Mutations in a nanobody modelled against a proteic killer suppression protein

A site built mostly from loops poses a mixed chemical problem: exposed backbone groups and charged side chains lie beside nonpolar ones, and a binder must compensate for the water it displaces from them. The target here, a proteic killer suppression protein from Rhodospirillales, presented such a surface. All structures and changes in binding were computed, not measured.

Target sequence: MRDIKHRGLRELFENGQSRYVDKRFQKNALLILDHLDGIADLADCMGVRKFHPLIGNRAGQYAMSVSGNWRITFTWDGKDIVILDLEDYH

Starting nanobody: EVQLVESGGGLVQPGGSLTLSCAASGFTFTIDYMAWYRQAPGKKRELVAGIFSDGYSFYMDSVKGRFTISRDNAKNSVYLQMNSLRAEDTAVYYCAAETEDDDDPGDLYEYWGQGTLVTVSS

Numbering is sequential along each chain and follows no antibody scheme. Every mutation was in the nanobody, and each mutant was made from and compared with the current lead, the best design up to that point.

The first mutant changed leucine 108 to glutamate and tyrosine 109 to leucine in CDR3. Both original residues lay against target Val48, and Leu108 also met target Arg49 through packing and a backbone hydrogen bond. Predicted affinity decreased sharply. No reliable bound arrangement emerged, possibly because nonpolar cover over the valine was lost.

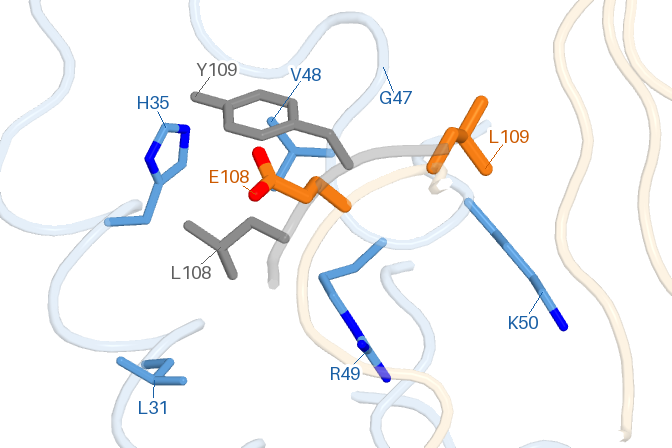
Leucine 108 to glutamate and tyrosine 109 to leucine, overlaid on the earlier pose near target Val48 and Arg49, with old side chains gray, new ones orange and target residues blue. Here and below, any dashes link polar atoms that lie close in one sampled model; the text goes by what most predictions agree on, which may be fewer bonds.

Serine 57 to lysine in CDR2 was paired with glutamate 100 to aspartate in CDR3. The old residues only grazed target Ile55 and Gly68, respectively. Computed binding went up, and this mutant became the current lead. Both replacements remained peripheral, with Asp100 now also brushing target Lys50. Binder Asp102 traded its salt bridge with target Arg49 for a hydrogen bond to Ser67, but the contacts did not clearly explain the gain.

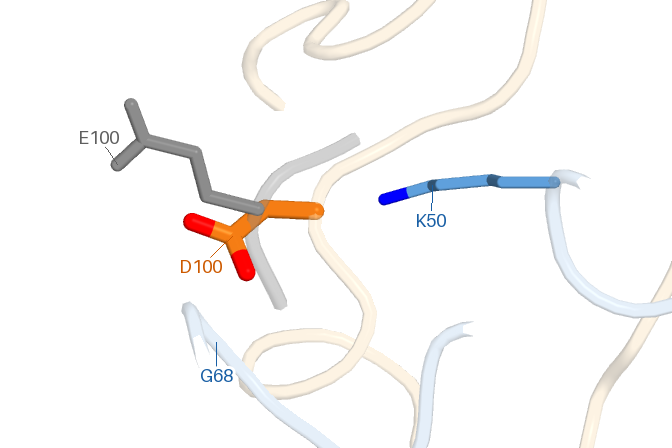
Glutamate 100 to aspartate, with target Lys50 and Gly68.

Next came phenylalanine 58 to leucine and leucine 108 to glycine. Phe58, in CDR2, had rested on target His52 and Pro53, and Leu108 on target Arg49. A large decrease in predicted affinity followed. The nanobody could not be placed reliably, perhaps because both mutations removed packing surface.

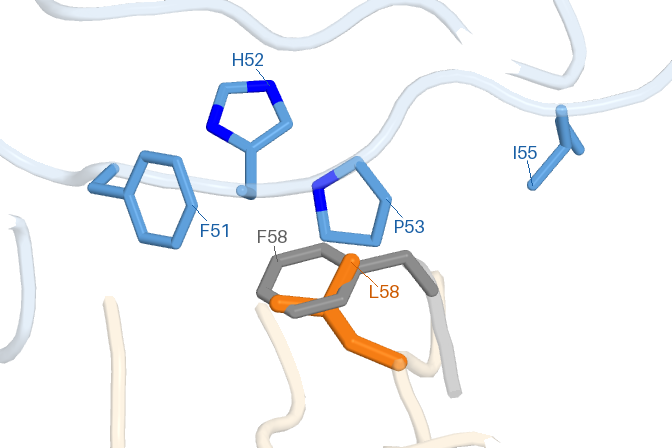
Phenylalanine 58 to leucine, with target His52 and Pro53.

Phenylalanine 58 to histidine, again opposite target His52 and Pro53, accompanied glutamate 110 to aspartate, at a CDR3 residue touching target Gly47. Computed binding went down steeply, leaving the pose uncertain. A smaller, more polar ring may have suited the proline poorly, although neither mutation was tested alone.

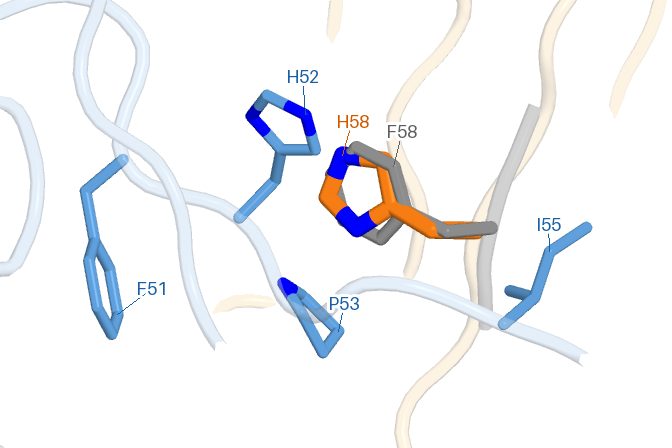
Phenylalanine 58 to histidine, overlaid on the earlier pose near target His52 and Pro53.

Another mutant combined glutamate 98 to leucine with glutamate 110 to threonine. Glu98 had lain against target Lys50 and hydrogen-bonded to its backbone, while Glu110 touched target Gly47. Predicted affinity decreased greatly. There was no dependable complex to inspect, but removing two acids near a basic loop was a plausible cause.

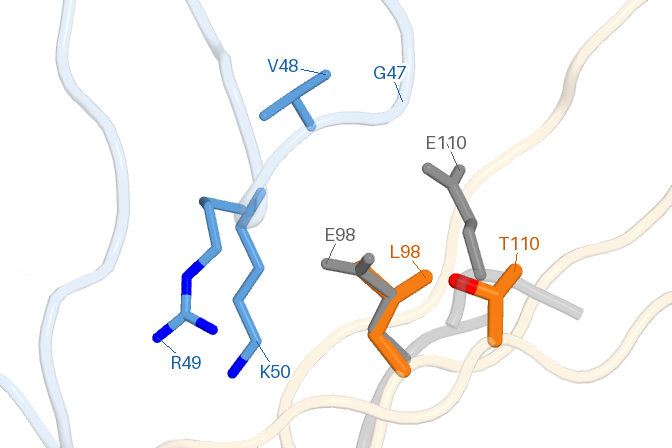
Glutamate 98 to leucine and glutamate 110 to threonine, with target Gly47 through Lys50.

Tyrosine 33 to phenylalanine in CDR1 was then joined with glutamate 110 to aspartate. The old residues contacted target Lys50 and Gly47, respectively. Predicted affinity increased, and both mutations were kept. Phe33 preserved the ring contact, while Asp110 added hydrogen bonds to the target backbone at Gly47 and Lys50, which may have helped. Its acceptance here pointed to histidine 58 as the likelier problem in the earlier pairing.

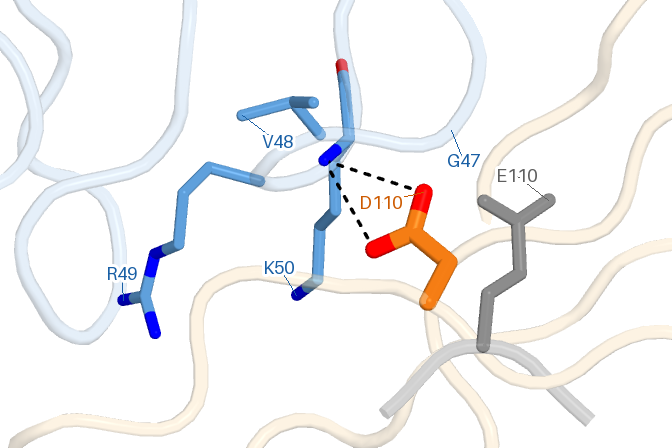
Glutamate 110 to aspartate, with target Gly47 through Lys50.

Phenylalanine 58 to aspartate and threonine 99 to isoleucine followed. The ring had covered target His52 and Pro53, and the threonine's backbone had hydrogen-bonded to target Lys50. Computed binding went far down, with no trustworthy pose. A small charged group was probably a poor substitute for an aromatic face.

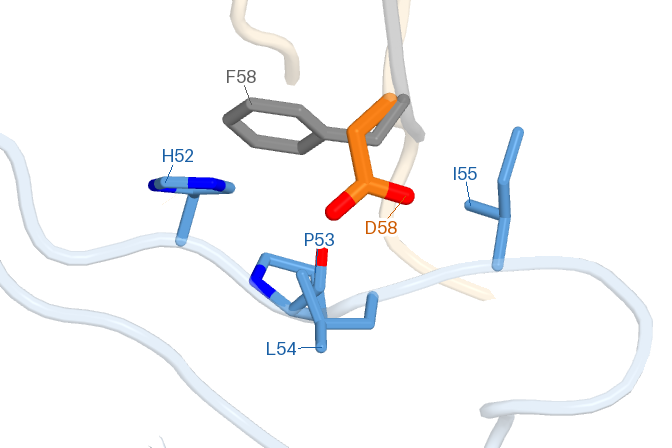
Phenylalanine 58 to aspartate, overlaid on the earlier pose near target His52 and Pro53.

Phenylalanine 33 to arginine and phenylalanine 52 to histidine altered two rings touching target Lys50, the second of which also met target His52. Predicted affinity decreased markedly. The geometry was unresolved, but arginine could have repelled the lysine, whose hydrocarbon stem may also have lost its cover.

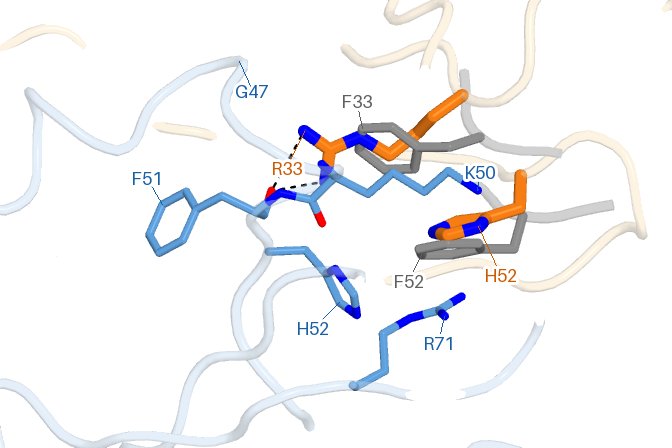
Phenylalanine 33 to arginine and phenylalanine 52 to histidine, with target Lys50 and His52.

Glutamate 98 to arginine was tried with leucine 108 to isoleucine. Glu98 had adjoined target Lys50, and Leu108 target His35, Val48 and Arg49. The decrease in predicted affinity was large, and no convincing pose was found. Reversing a charge beside the lysine seemed the more disruptive change.

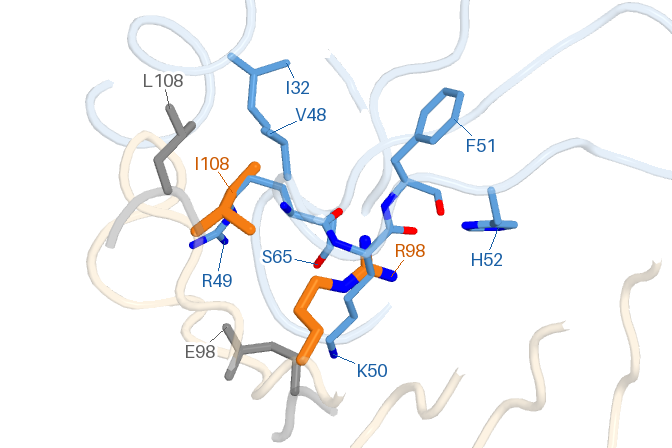
Glutamate 98 to arginine and leucine 108 to isoleucine, overlaid on the earlier pose near target Val48, Arg49 and Lys50.

The next mutations were aspartate 102 to glutamate and leucine 108 to arginine. Asp102 had hydrogen-bonded to target Ser67 and Gly68, while Leu108 lay on target His35, Val48 and Arg49. Computed binding went down sharply. In a shifted pose, Glu102 had no lasting contact and Arg108 merely skimmed target Gly47 and Val48, possibly repelled by Arg49.

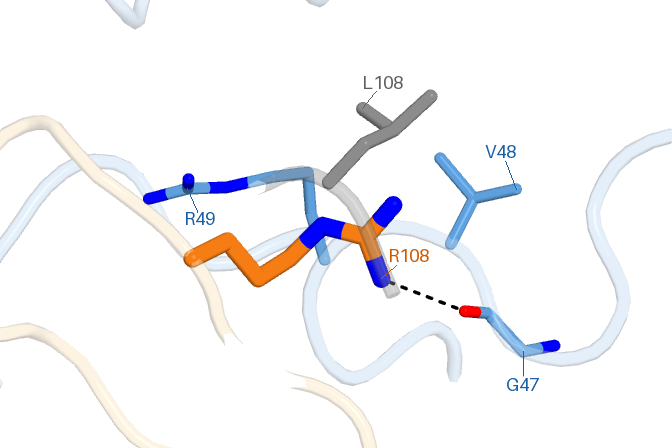
Leucine 108 to arginine near target Gly47, Val48 and Arg49, with the old binder overlaid on the new pose.

Threonine 99 to tyrosine and leucine 108 to glutamate replaced residues whose backbones bonded to target Lys50 and Arg49, respectively. Predicted affinity decreased. The nanobody shifted, Tyr99 scarcely reached the lysine, and Glu108 formed a salt bridge with the arginine. That charge pair apparently did not offset the losses, which included packing against target His35 and Val48.

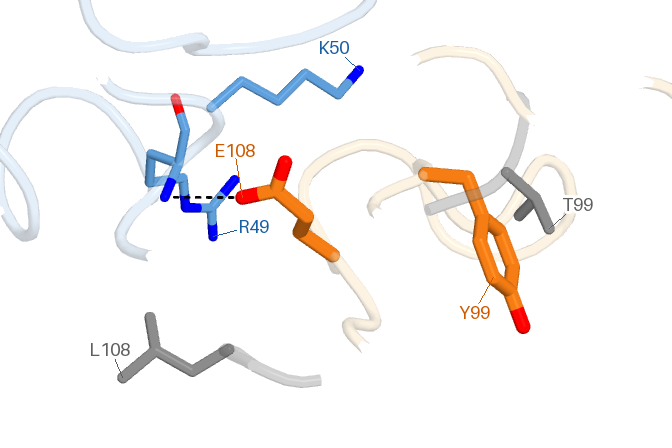
Threonine 99 to tyrosine and leucine 108 to glutamate near target Arg49 and Lys50, with the old binder overlaid.

Phenylalanine 58 to methionine came with aspartate 102 to histidine, at the contacts with target His52 and Pro53 and with target Ser67 and Gly68. Computed binding went down heavily, and the placement was unreliable. Even a flexible nonpolar chain may have been unable to replace the flat ring, although histidine could also have contributed.

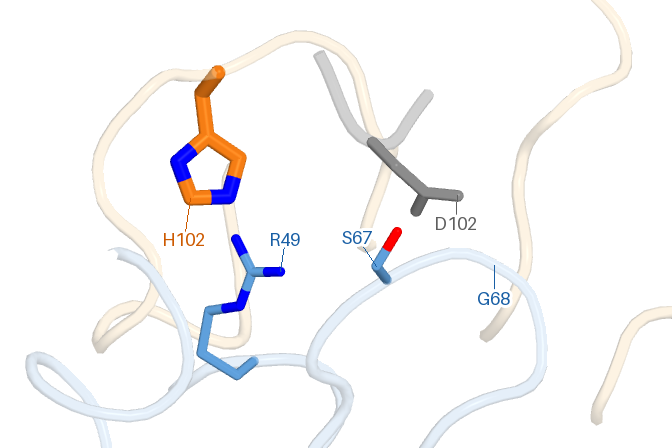
Aspartate 102 to histidine, overlaid on the earlier pose near target Arg49, Ser67 and Gly68.

Tyrosine 56 to serine was combined with aspartate 102 to proline. Tyr56, in CDR2, had leaned on target Ile55, and Asp102 had bonded to target Ser67 and Gly68. Predicted affinity decreased steeply. No pose could be trusted, but serine was probably too small to cover the isoleucine.

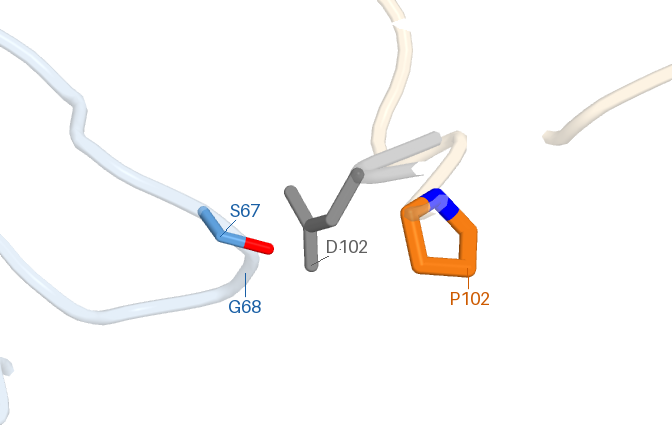
Aspartate 102 to proline, with target Ser67 and Gly68.

Tyrosine 56 to leucine and leucine 108 to serine changed the partners of target Ile55 and of target His35, Val48 and Arg49. Computed binding again went far down, without a settled complex. Reduced packing at two separate patches was a possible reason.

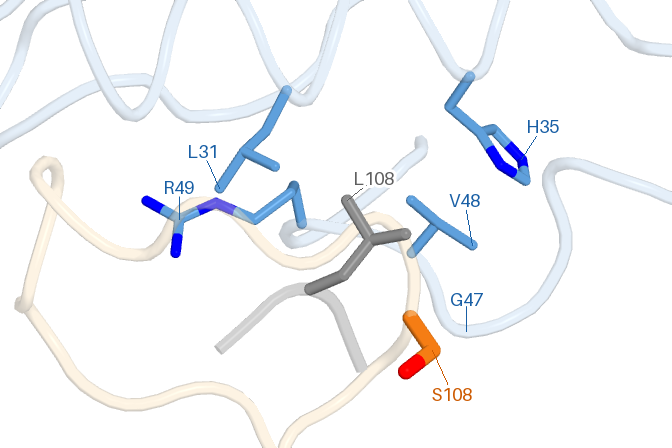
Leucine 108 to serine, overlaid on the earlier pose near target His35, Val48 and Arg49.

Aspartate 102 to threonine was paired with aspartate 110 to glutamate, the starting residue there. Asp102 had hydrogen-bonded to target Ser67 and Gly68, and Asp110 to target Gly47 and Lys50. Predicted affinity increased, making this the current lead. The pose shifted, leaving Thr102 without steady contact and Glu110 with very little. However, binder Asp100 gained a salt bridge to target Lys50, and binder Glu98 regained a hydrogen bond to that lysine's backbone, suggesting an indirect benefit through rearrangement.

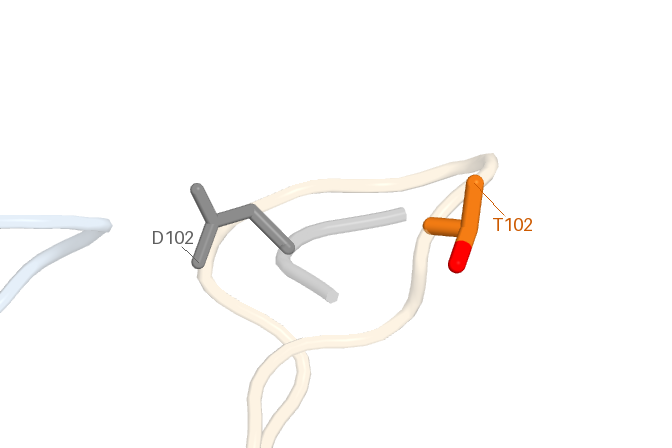
Aspartate 102 to threonine, with the old binder overlaid on the new pose.

Threonine 99 to asparagine and aspartate 100 to threonine came next. Thr99 now only brushed target Lys50, whereas Asp100 paired with its charge and bonded to the backbone of target Gly68. Computed binding went down greatly. Neither replacement held a contact, and nearby CDR3 backbone bonds were lost, consistent with the aspartate anchoring this loop.

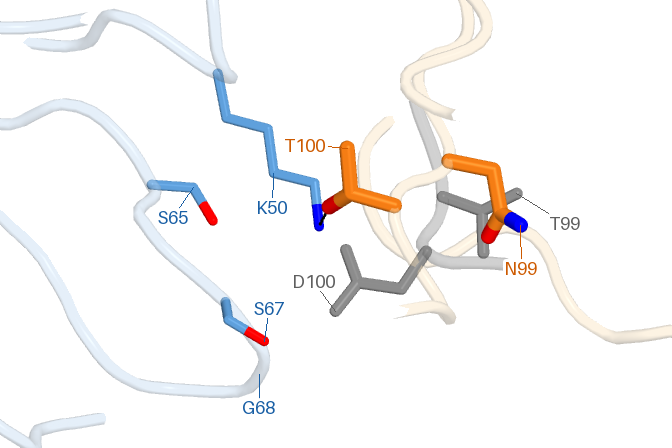
Threonine 99 to asparagine and aspartate 100 to threonine, with target Lys50, Ser67 and Gly68.

Aspartate 100 to threonine, at the same link to target Lys50 and Gly68, was also tried with proline 105 to glutamine. The proline's backbone had bonded to target Ser67. Predicted affinity decreased sharply. Thr100 made no stable contact, and Gln105 only grazed target Asn28. The missing salt bridge was a likely cause in both mutants, though it was never isolated.

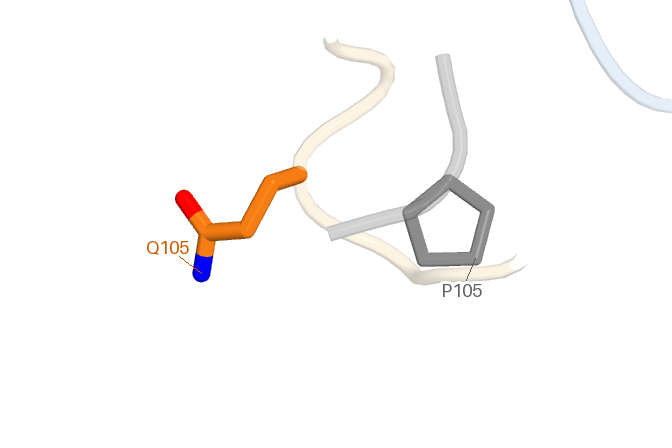
Proline 105 to glutamine, with the old binder overlaid on the new pose.

Threonine 99 to histidine accompanied glycine 106 to glutamate. Thr99 hardly touched target Lys50, but the glycine's backbone bonded to target Asn28, Arg49 and Ser67. Computed binding went down. Neither new residue engaged the target steadily, and a side chain at 106 may have prevented the close approach that glycine allowed.

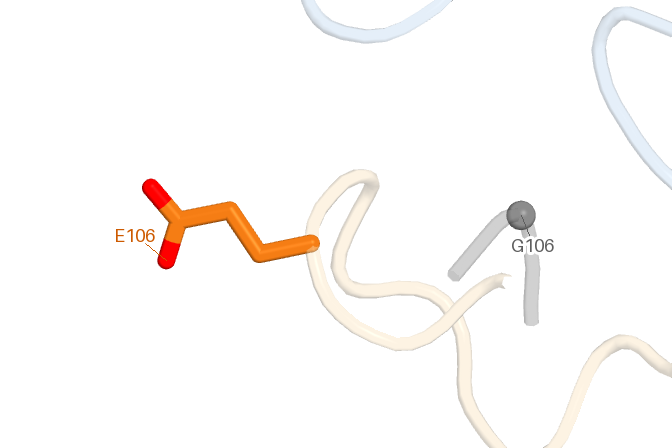
Glycine 106 to glutamate, with the old binder overlaid on the new pose.

Threonine 102 to proline was combined with leucine 108 to isoleucine. Thr102 had no persistent partner, and Leu108 lay against target Arg49. Computed binding went up, and both mutations were retained. Ile108 packed against target Lys50 as well as Arg49, while Pro102 made no steady contact but may have stiffened CDR3. Each had appeared in an unfavorable mutant, suggesting that the accompanying mutation or the earlier pose had mattered there.

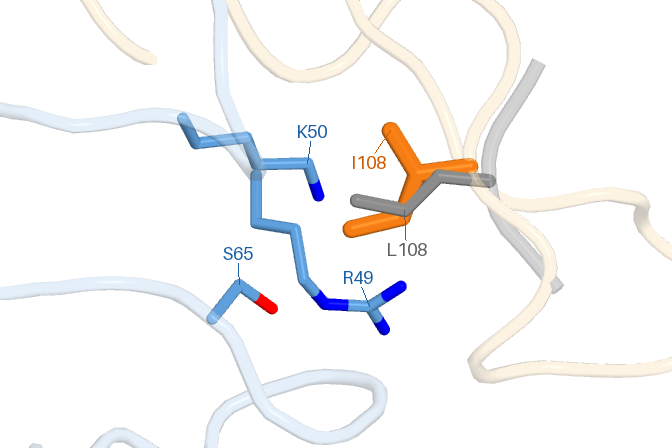
Leucine 108 to isoleucine, with target Arg49, Lys50 and Ser65.

This last mutant was the best overall, with predicted affinity far above that of the start, from which it differed by Phe33, Lys57, Asp100, Pro102 and Ile108.

Final nanobody: EVQLVESGGGLVQPGGSLTLSCAASGFTFTIDFMAWYRQAPGKKRELVAGIFSDGYKFYMDSVKGRFTISRDNAKNSVYLQMNSLRAEDTAVYYCAAETDDPDDPGDIYEYWGQGTLVTVSS

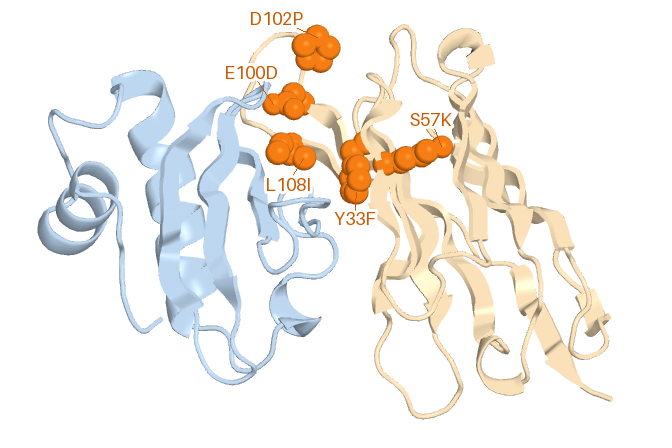
The final complex, with the target pale blue, the binder pale orange and side chains differing from the start as orange spheres.

The predictions favored a binder that surrounded target Lys50 with two kinds of chemistry. Binder Asp32 and Asp100 paired with its charge and Glu98 bonded to its backbone, while Phe33, Phe52 and Ile108 supplied nonpolar packing. Aromatic residues were also favored at binder position 56, against target Ile55, and at 58, against target His52 and Pro53. Binder Pro105 and Gly106 provided backbone hydrogen bonds, and framework Tyr37 and Leu47, which were never varied, covered target Met46. Binder positions 102 and 110 needed no firm contact in the final pose. With the caution that all mutations came in pairs, the predictions argued against positive charge at 33 or 98, losing the acid at 98 or 100, replacing the rings at 56 or 58, enlarging glycine 106, and putting tiny, polar or charged residues at 108.